The starting design is an 84-residue minibinder against ribosome maturation factor RimP from Prochlorococcus marinus. Its first strand pairs with a target strand, its first helix lies against a target helix, and its second and third strands cover a patch of phenylalanines and prolines.

Target: MSNQTVSELKDLTAKSATNYGFDVTDFKMFTHLNPLSIQVNIRHKNPDKKVTIDDCSILSQYIDEAIQGSSILDQPFNLEISSEGISDFLTEEKDFQTFKGFPVEVSYQDLKKIEQQTNGLLLKRTDNELQINQKGKTQRIPVEDVIQVRLTTPAG

Starting binder: MKILLDLLIKIAKNGENSLRIRAKEDGDHIRLYLTRLPDGTFEIFFVKKGRLRRFIYNPKTDTFYNKDEGKEITEEEVLKIMEQ

All structures and binding outcomes here are computed, not measured in the lab. Target residues are always marked as such; all others belong to the binder.

Round 1 changes G to D at position 50, with no net effect on predicted binding. The loop glycine only grazes target T98, whereas aspartate rests against it, adds a backbone hydrogen bond and forms a salt bridge with target K94. These contacts bring no evident benefit, and G50 stays.

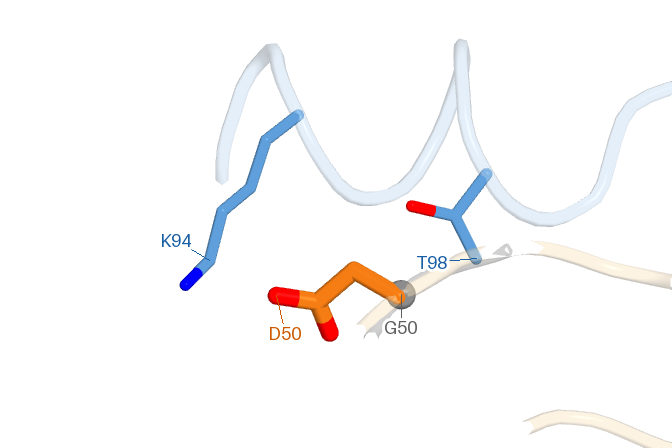
G to D at position 50, with the old binder overlaid on the new pose, the old residue gray, the new orange, and target K94 and T98 blue. The close-ups each come from a single predicted structure, whose polar contacts are dashed; only those that persist from model to model count as bonds in the text.

Round 2, F to G at position 45, is strongly unfavorable for predicted binding. The ring on the third strand lies against target P154, while glycine makes no lasting contact. Losing that nonpolar cover, and perhaps loosening the strand, probably explains the drop.

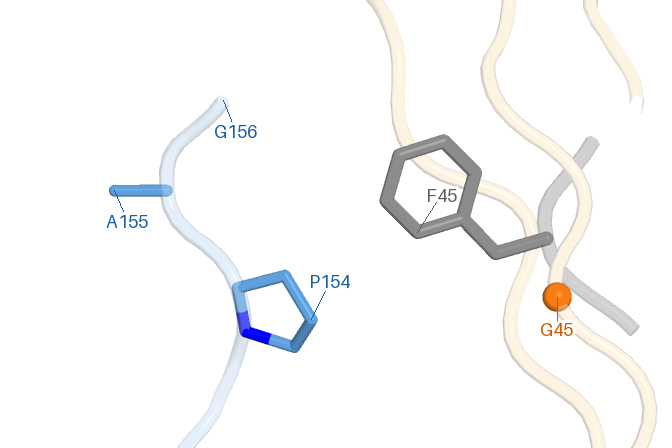
F to G at position 45, near target P154, A155 and G156.

In round 3, K to D at position 24 and Y to A at position 33 render the binder less potent in the prediction. Position 24 loses its backbone hydrogen bond to target S83. Position 33, on the second strand, still touches target P154 but no longer reaches target F102. Either loss could be responsible.

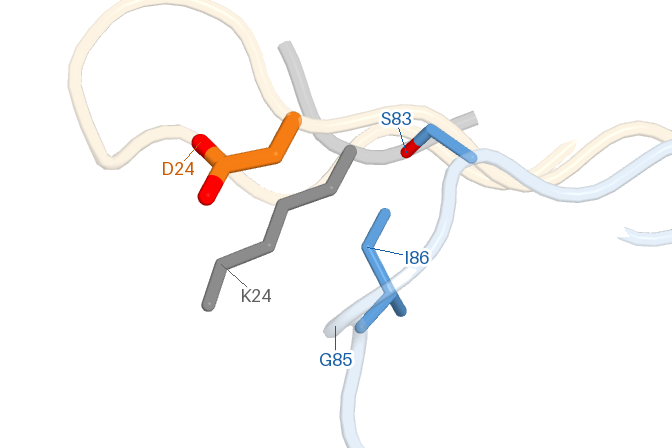
K to D at position 24, near target S83, G85 and I86.

When round 4 introduces R to H at position 20 and F to W at position 45, predicted binding improves. H20 keeps the first strand's backbone pairing and adds a hydrogen bond to target E80. The larger W45 ring extends from target P154 to target F102 and P103, plausibly a better match for this nonpolar patch. Neither mutation is tested alone, and both are carried forward.

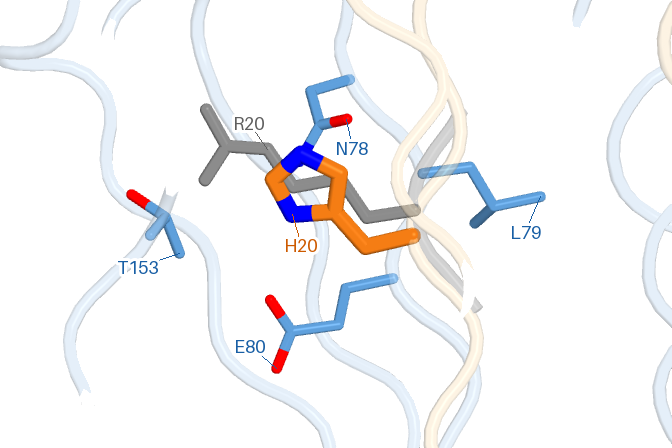
R to H at position 20, near target N78, L79, E80 and T153.

Round 5 changes L to A at position 7, E to D at position 16 and R to A at position 22, leaving predicted binding level with the best design so far. A7 loses target Q61, and D16 still meets target P76. A22 gives up salt bridges to target E80 and D88 but keeps its backbone pairing, suggesting that those bridges are dispensable. None of the three is kept.

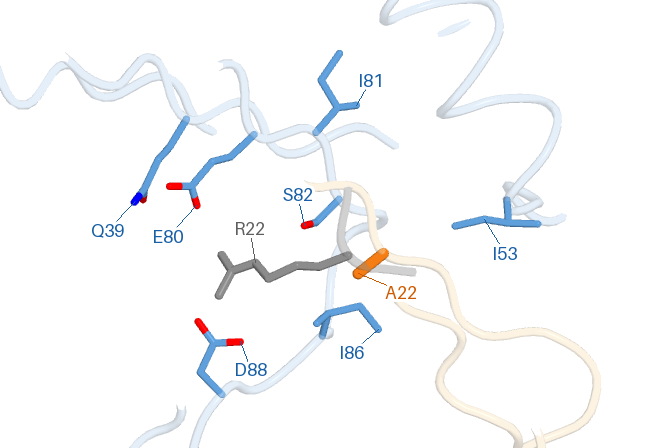
R to A at position 22, near target E80, S82, I86 and D88.

Round 6 combines N to S at position 14, L to T at position 19 and R to H at position 22, and the computed effect is strongly unfavorable. Position 14 has little contact to lose. T19 hydrogen-bonds to the backbone of target L79 but lacks leucine's packing against it, and H22 loses arginine's salt bridges. Since round 5 tolerates losing those bridges, position 19 is a reasonable but unproven suspect.

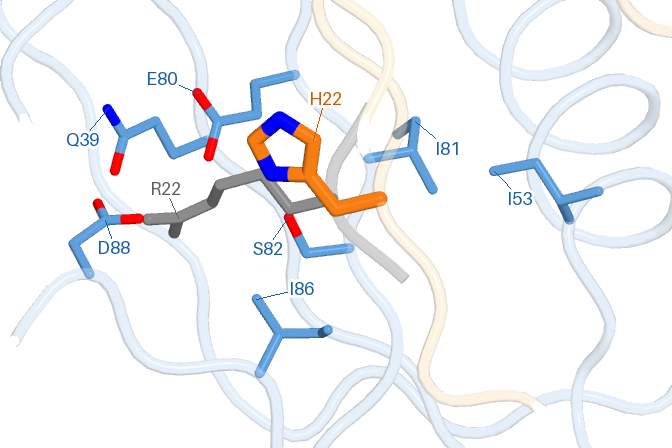
R to H at position 22, near target E80, S82, I86 and D88.

In round 7, S to N at position 18 makes the modelled binder neither more nor less potent. Asparagine preserves the pairing with target F77 and L79 and adds a hydrogen bond to target N78, while H20 loses contact with that residue. S18 stays.

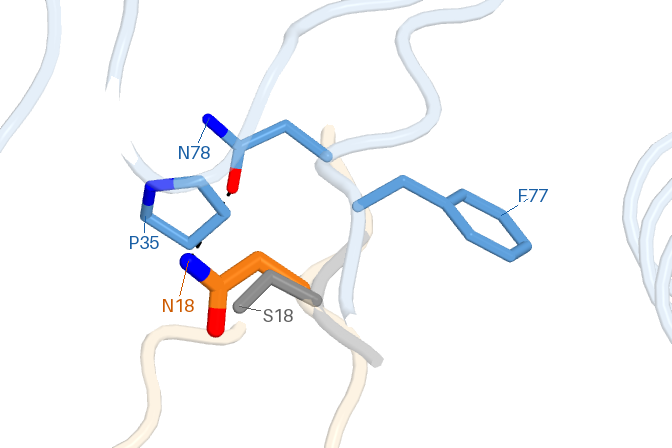
S to N at position 18, near target P35, F77 and N78.

When round 8 introduces S to Y at position 18 and I to Y at position 30, predicted binding declines sharply. Y18 hydrogen-bonds to target N78 but loses the backbone pairing with target F77. Y30 touches target I53, as isoleucine does. The bulky rings may shift the binder, since its helix also loses contacts with target S57 and I58.

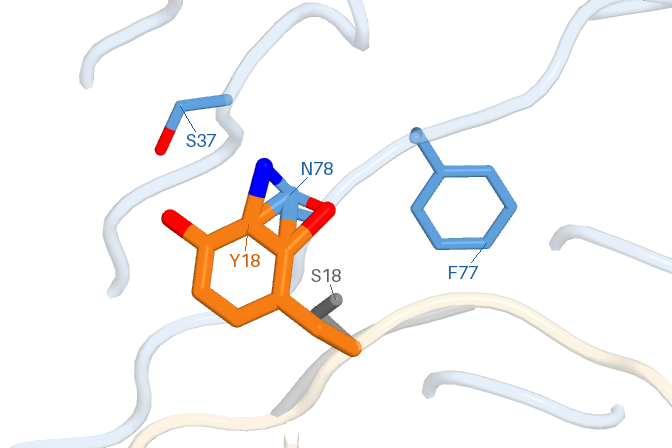
S to Y at position 18, near target S37, F77 and N78.

Round 9 changes A to V at position 23, and predicted binding is enhanced. Alanine on the first strand scarcely reaches the target, whereas valine nestles among target V51, T52, I53, C56 and S83. Its branched, nonpolar side chain suits a strand and probably fills space that alanine leaves empty. V23 joins the best design so far.

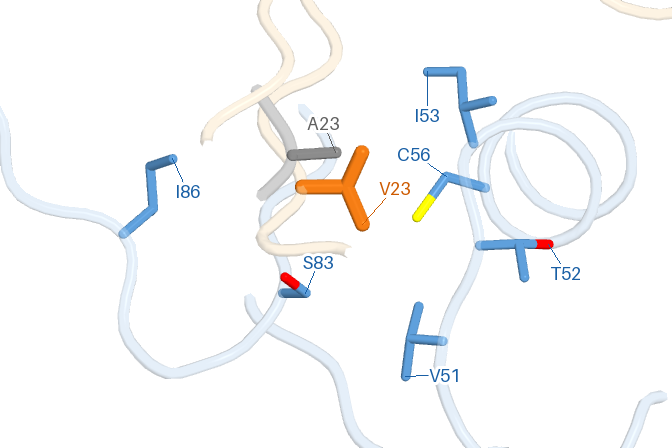
A to V at position 23, near target V51, T52, I53, C56 and S83.

Round 10, S to N at position 18 with V23 now present, is neutral for predicted binding. Both residues hydrogen-bond to target N78 here. Asparagine adds packing against it, possibly offset by H20 losing its hydrogen bond to target E80. The mutation is not kept.

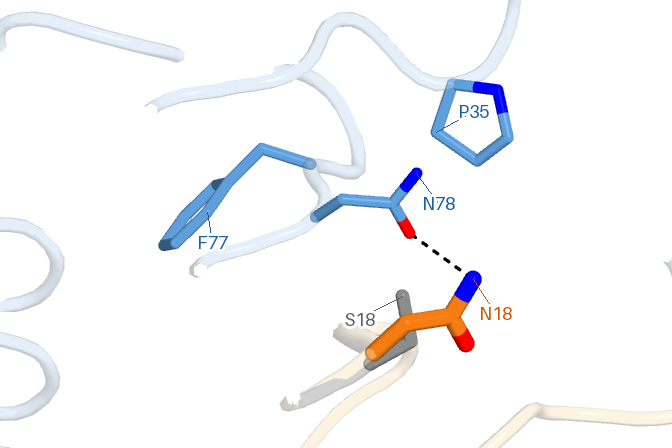
S to N at position 18, beside target P35, F77 and N78.

In round 11, V to P at position 47 renders the binder far less potent in the prediction. Proline keeps valine's contact with target F99 and adds target F102, so the local contacts do not explain the result. Lacking a backbone amide hydrogen, it may distort the third strand. Elsewhere, I3 loses target D54 and I58.

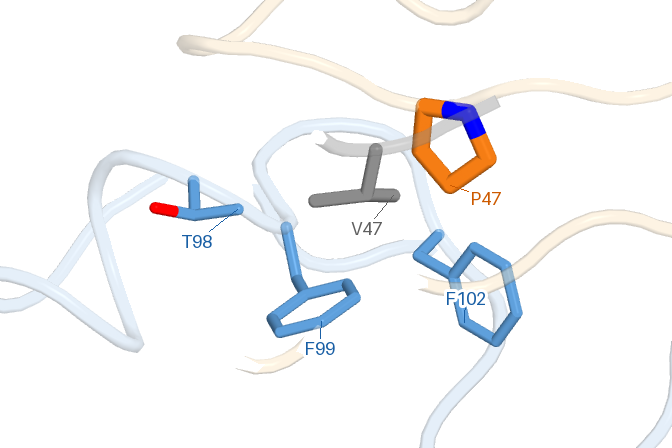
V to P at position 47, near target T98, F99 and F102.

When round 12 introduces M to V at position 1, predicted binding holds steady. Both residues hydrogen-bond to target D54 through their backbone, so the side chain probably matters little. M1 stays.

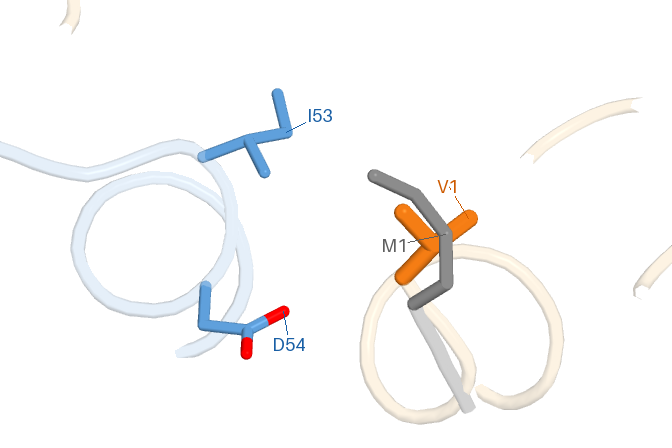
M to V at position 1, near target I53 and D54.

Round 13 changes I to N at position 3, with no net computed effect. Isoleucine on the helix rests against target D54 and I58, while asparagine only brushes target S57 and I58. New contacts from L7 to target S60 and from I11 to target D64 may compensate. I3 stays.

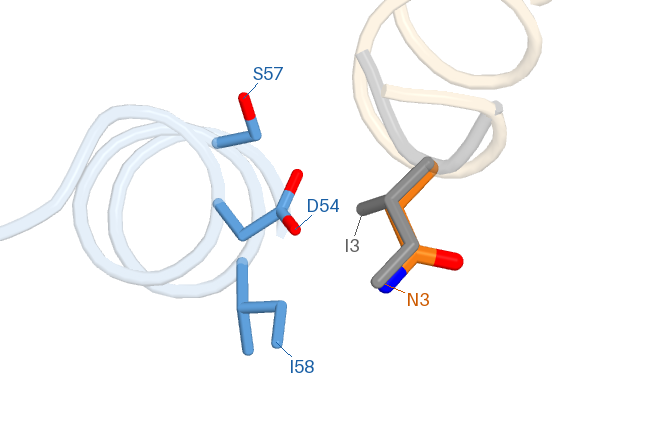
I to N at position 3, near target D54, S57 and I58.

Round 14, N to K at position 14 with S to N at position 18, is neutral for predicted binding. Position 14 remains at the fringe, near target Q68. N18 again adds packing against target N78 while H20 loses its hydrogen bond to target E80. Neither mutation is kept.

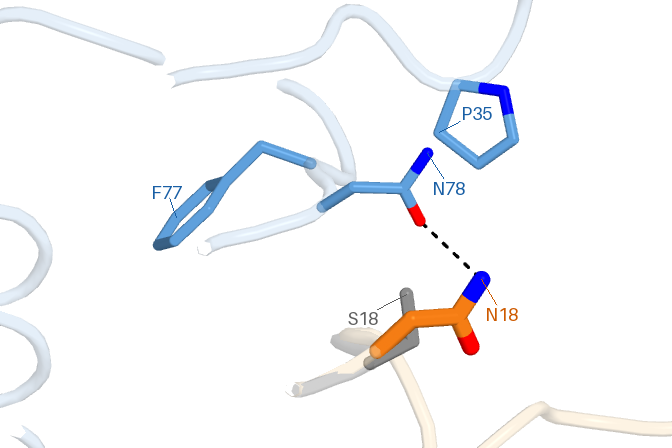
S to N at position 18, with target P35, F77 and N78.

In round 15, S to N at position 18, H to I at position 29 and E to Q at position 43 render the binder slightly more potent in the prediction. N18 lies against target N78, I29 takes over histidine's contact with target I86, and Q43 stays peripheral near target A155. Nearby, K24 gains a hydrogen bond to the backbone of target G85. N18 alone is neutral, so the small gain may come from the other mutations or from the combination. All three are carried forward.

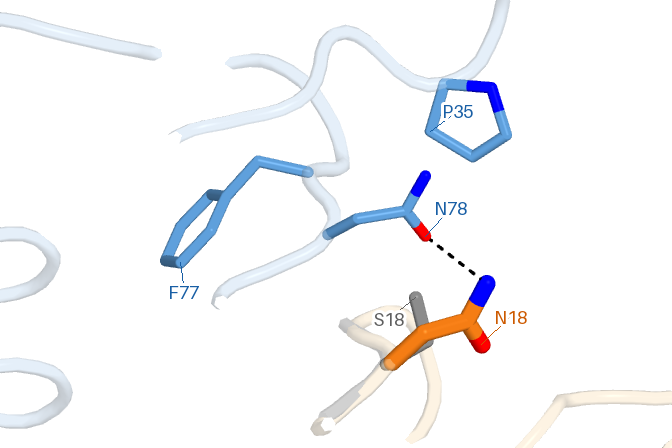
S to N at position 18, alongside target P35, F77 and N78.

When round 16 introduces N to Q at position 18 and Y to R at position 33, predicted binding declines. The longer Q18 reaches target P35 but loses the hydrogen bond to target N78. R33 still meets target F102 and P154 and adds a hydrogen bond to the backbone of target T152, though its charge may suit this patch less well than a ring. The two effects cannot be separated.

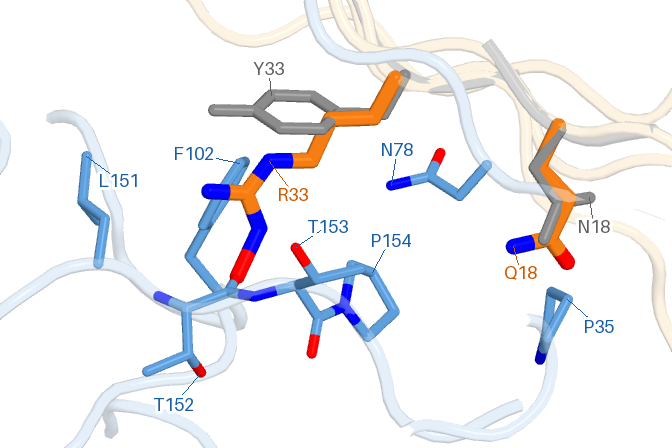
N to Q at position 18 and Y to R at position 33, near target P35, N78, F102, T152 and P154.

Round 17 changes K to A at position 10, N to L at position 18 and R to Y at position 31, and predicted binding is impaired. A10 loses the salt bridge to target E65, and L18 loses hydrogen bonds to target F77 and N78. Y31 keeps the packing against target F99 and L151 but lacks arginine's polar links to target S87 and D88. Any of these losses could contribute.

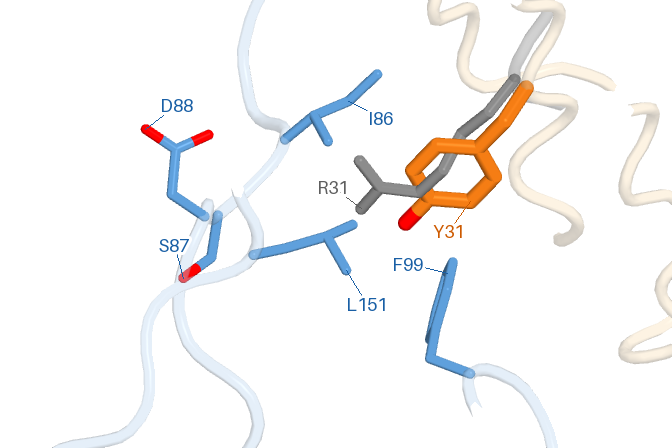
R to Y at position 31, near target S87, D88, F99 and L151.

The best design overall comes from round 15. It carries N18, H20, V23, I29, Q43 and W45, and is predicted to bind far better than the start, with a confidently modelled interface.

Final binder: MKILLDLLIKIAKNGENNLHIRVKEDGDIIRLYLTRLPDGTFQIWFVKKGRLRRFIYNPKTDTFYNKDEGKEITEEEVLKIMEQ

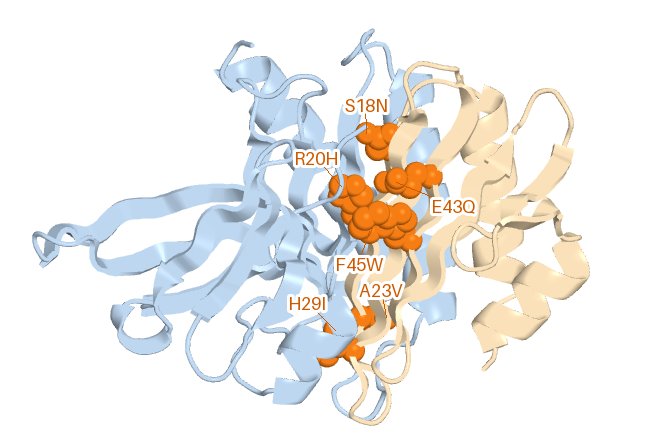
The whole final complex, with the target pale blue, the binder pale orange and side chains that differ from the start as orange spheres.

The predictions favor a binder whose positions 18 to 24 run along target F77 to S83, held by backbone hydrogen bonds. On that strand they favor valine at 23, the only gain traced to a single mutation, along with leucine at 19 and a small polar residue at 18. Histidine at 20 and tryptophan at 45 are favored as a pair. Over target F99, F102, P103 and P154, the better designs place aromatic rings at 33 and 45 and valine at 47. They also keep K10 and R31 opposite target acids, K24 by target G85 and I30 against target I53, although the evidence for these, as for 19 and 33, comes only from combined mutations.

Positions 1 and 3 tolerate the substitutions tried, and an extra salt bridge need not help. The predictions argue most clearly against glycine at 45 and proline at 47, and more tentatively against larger residues at 18 or 30 and a polar one at 19.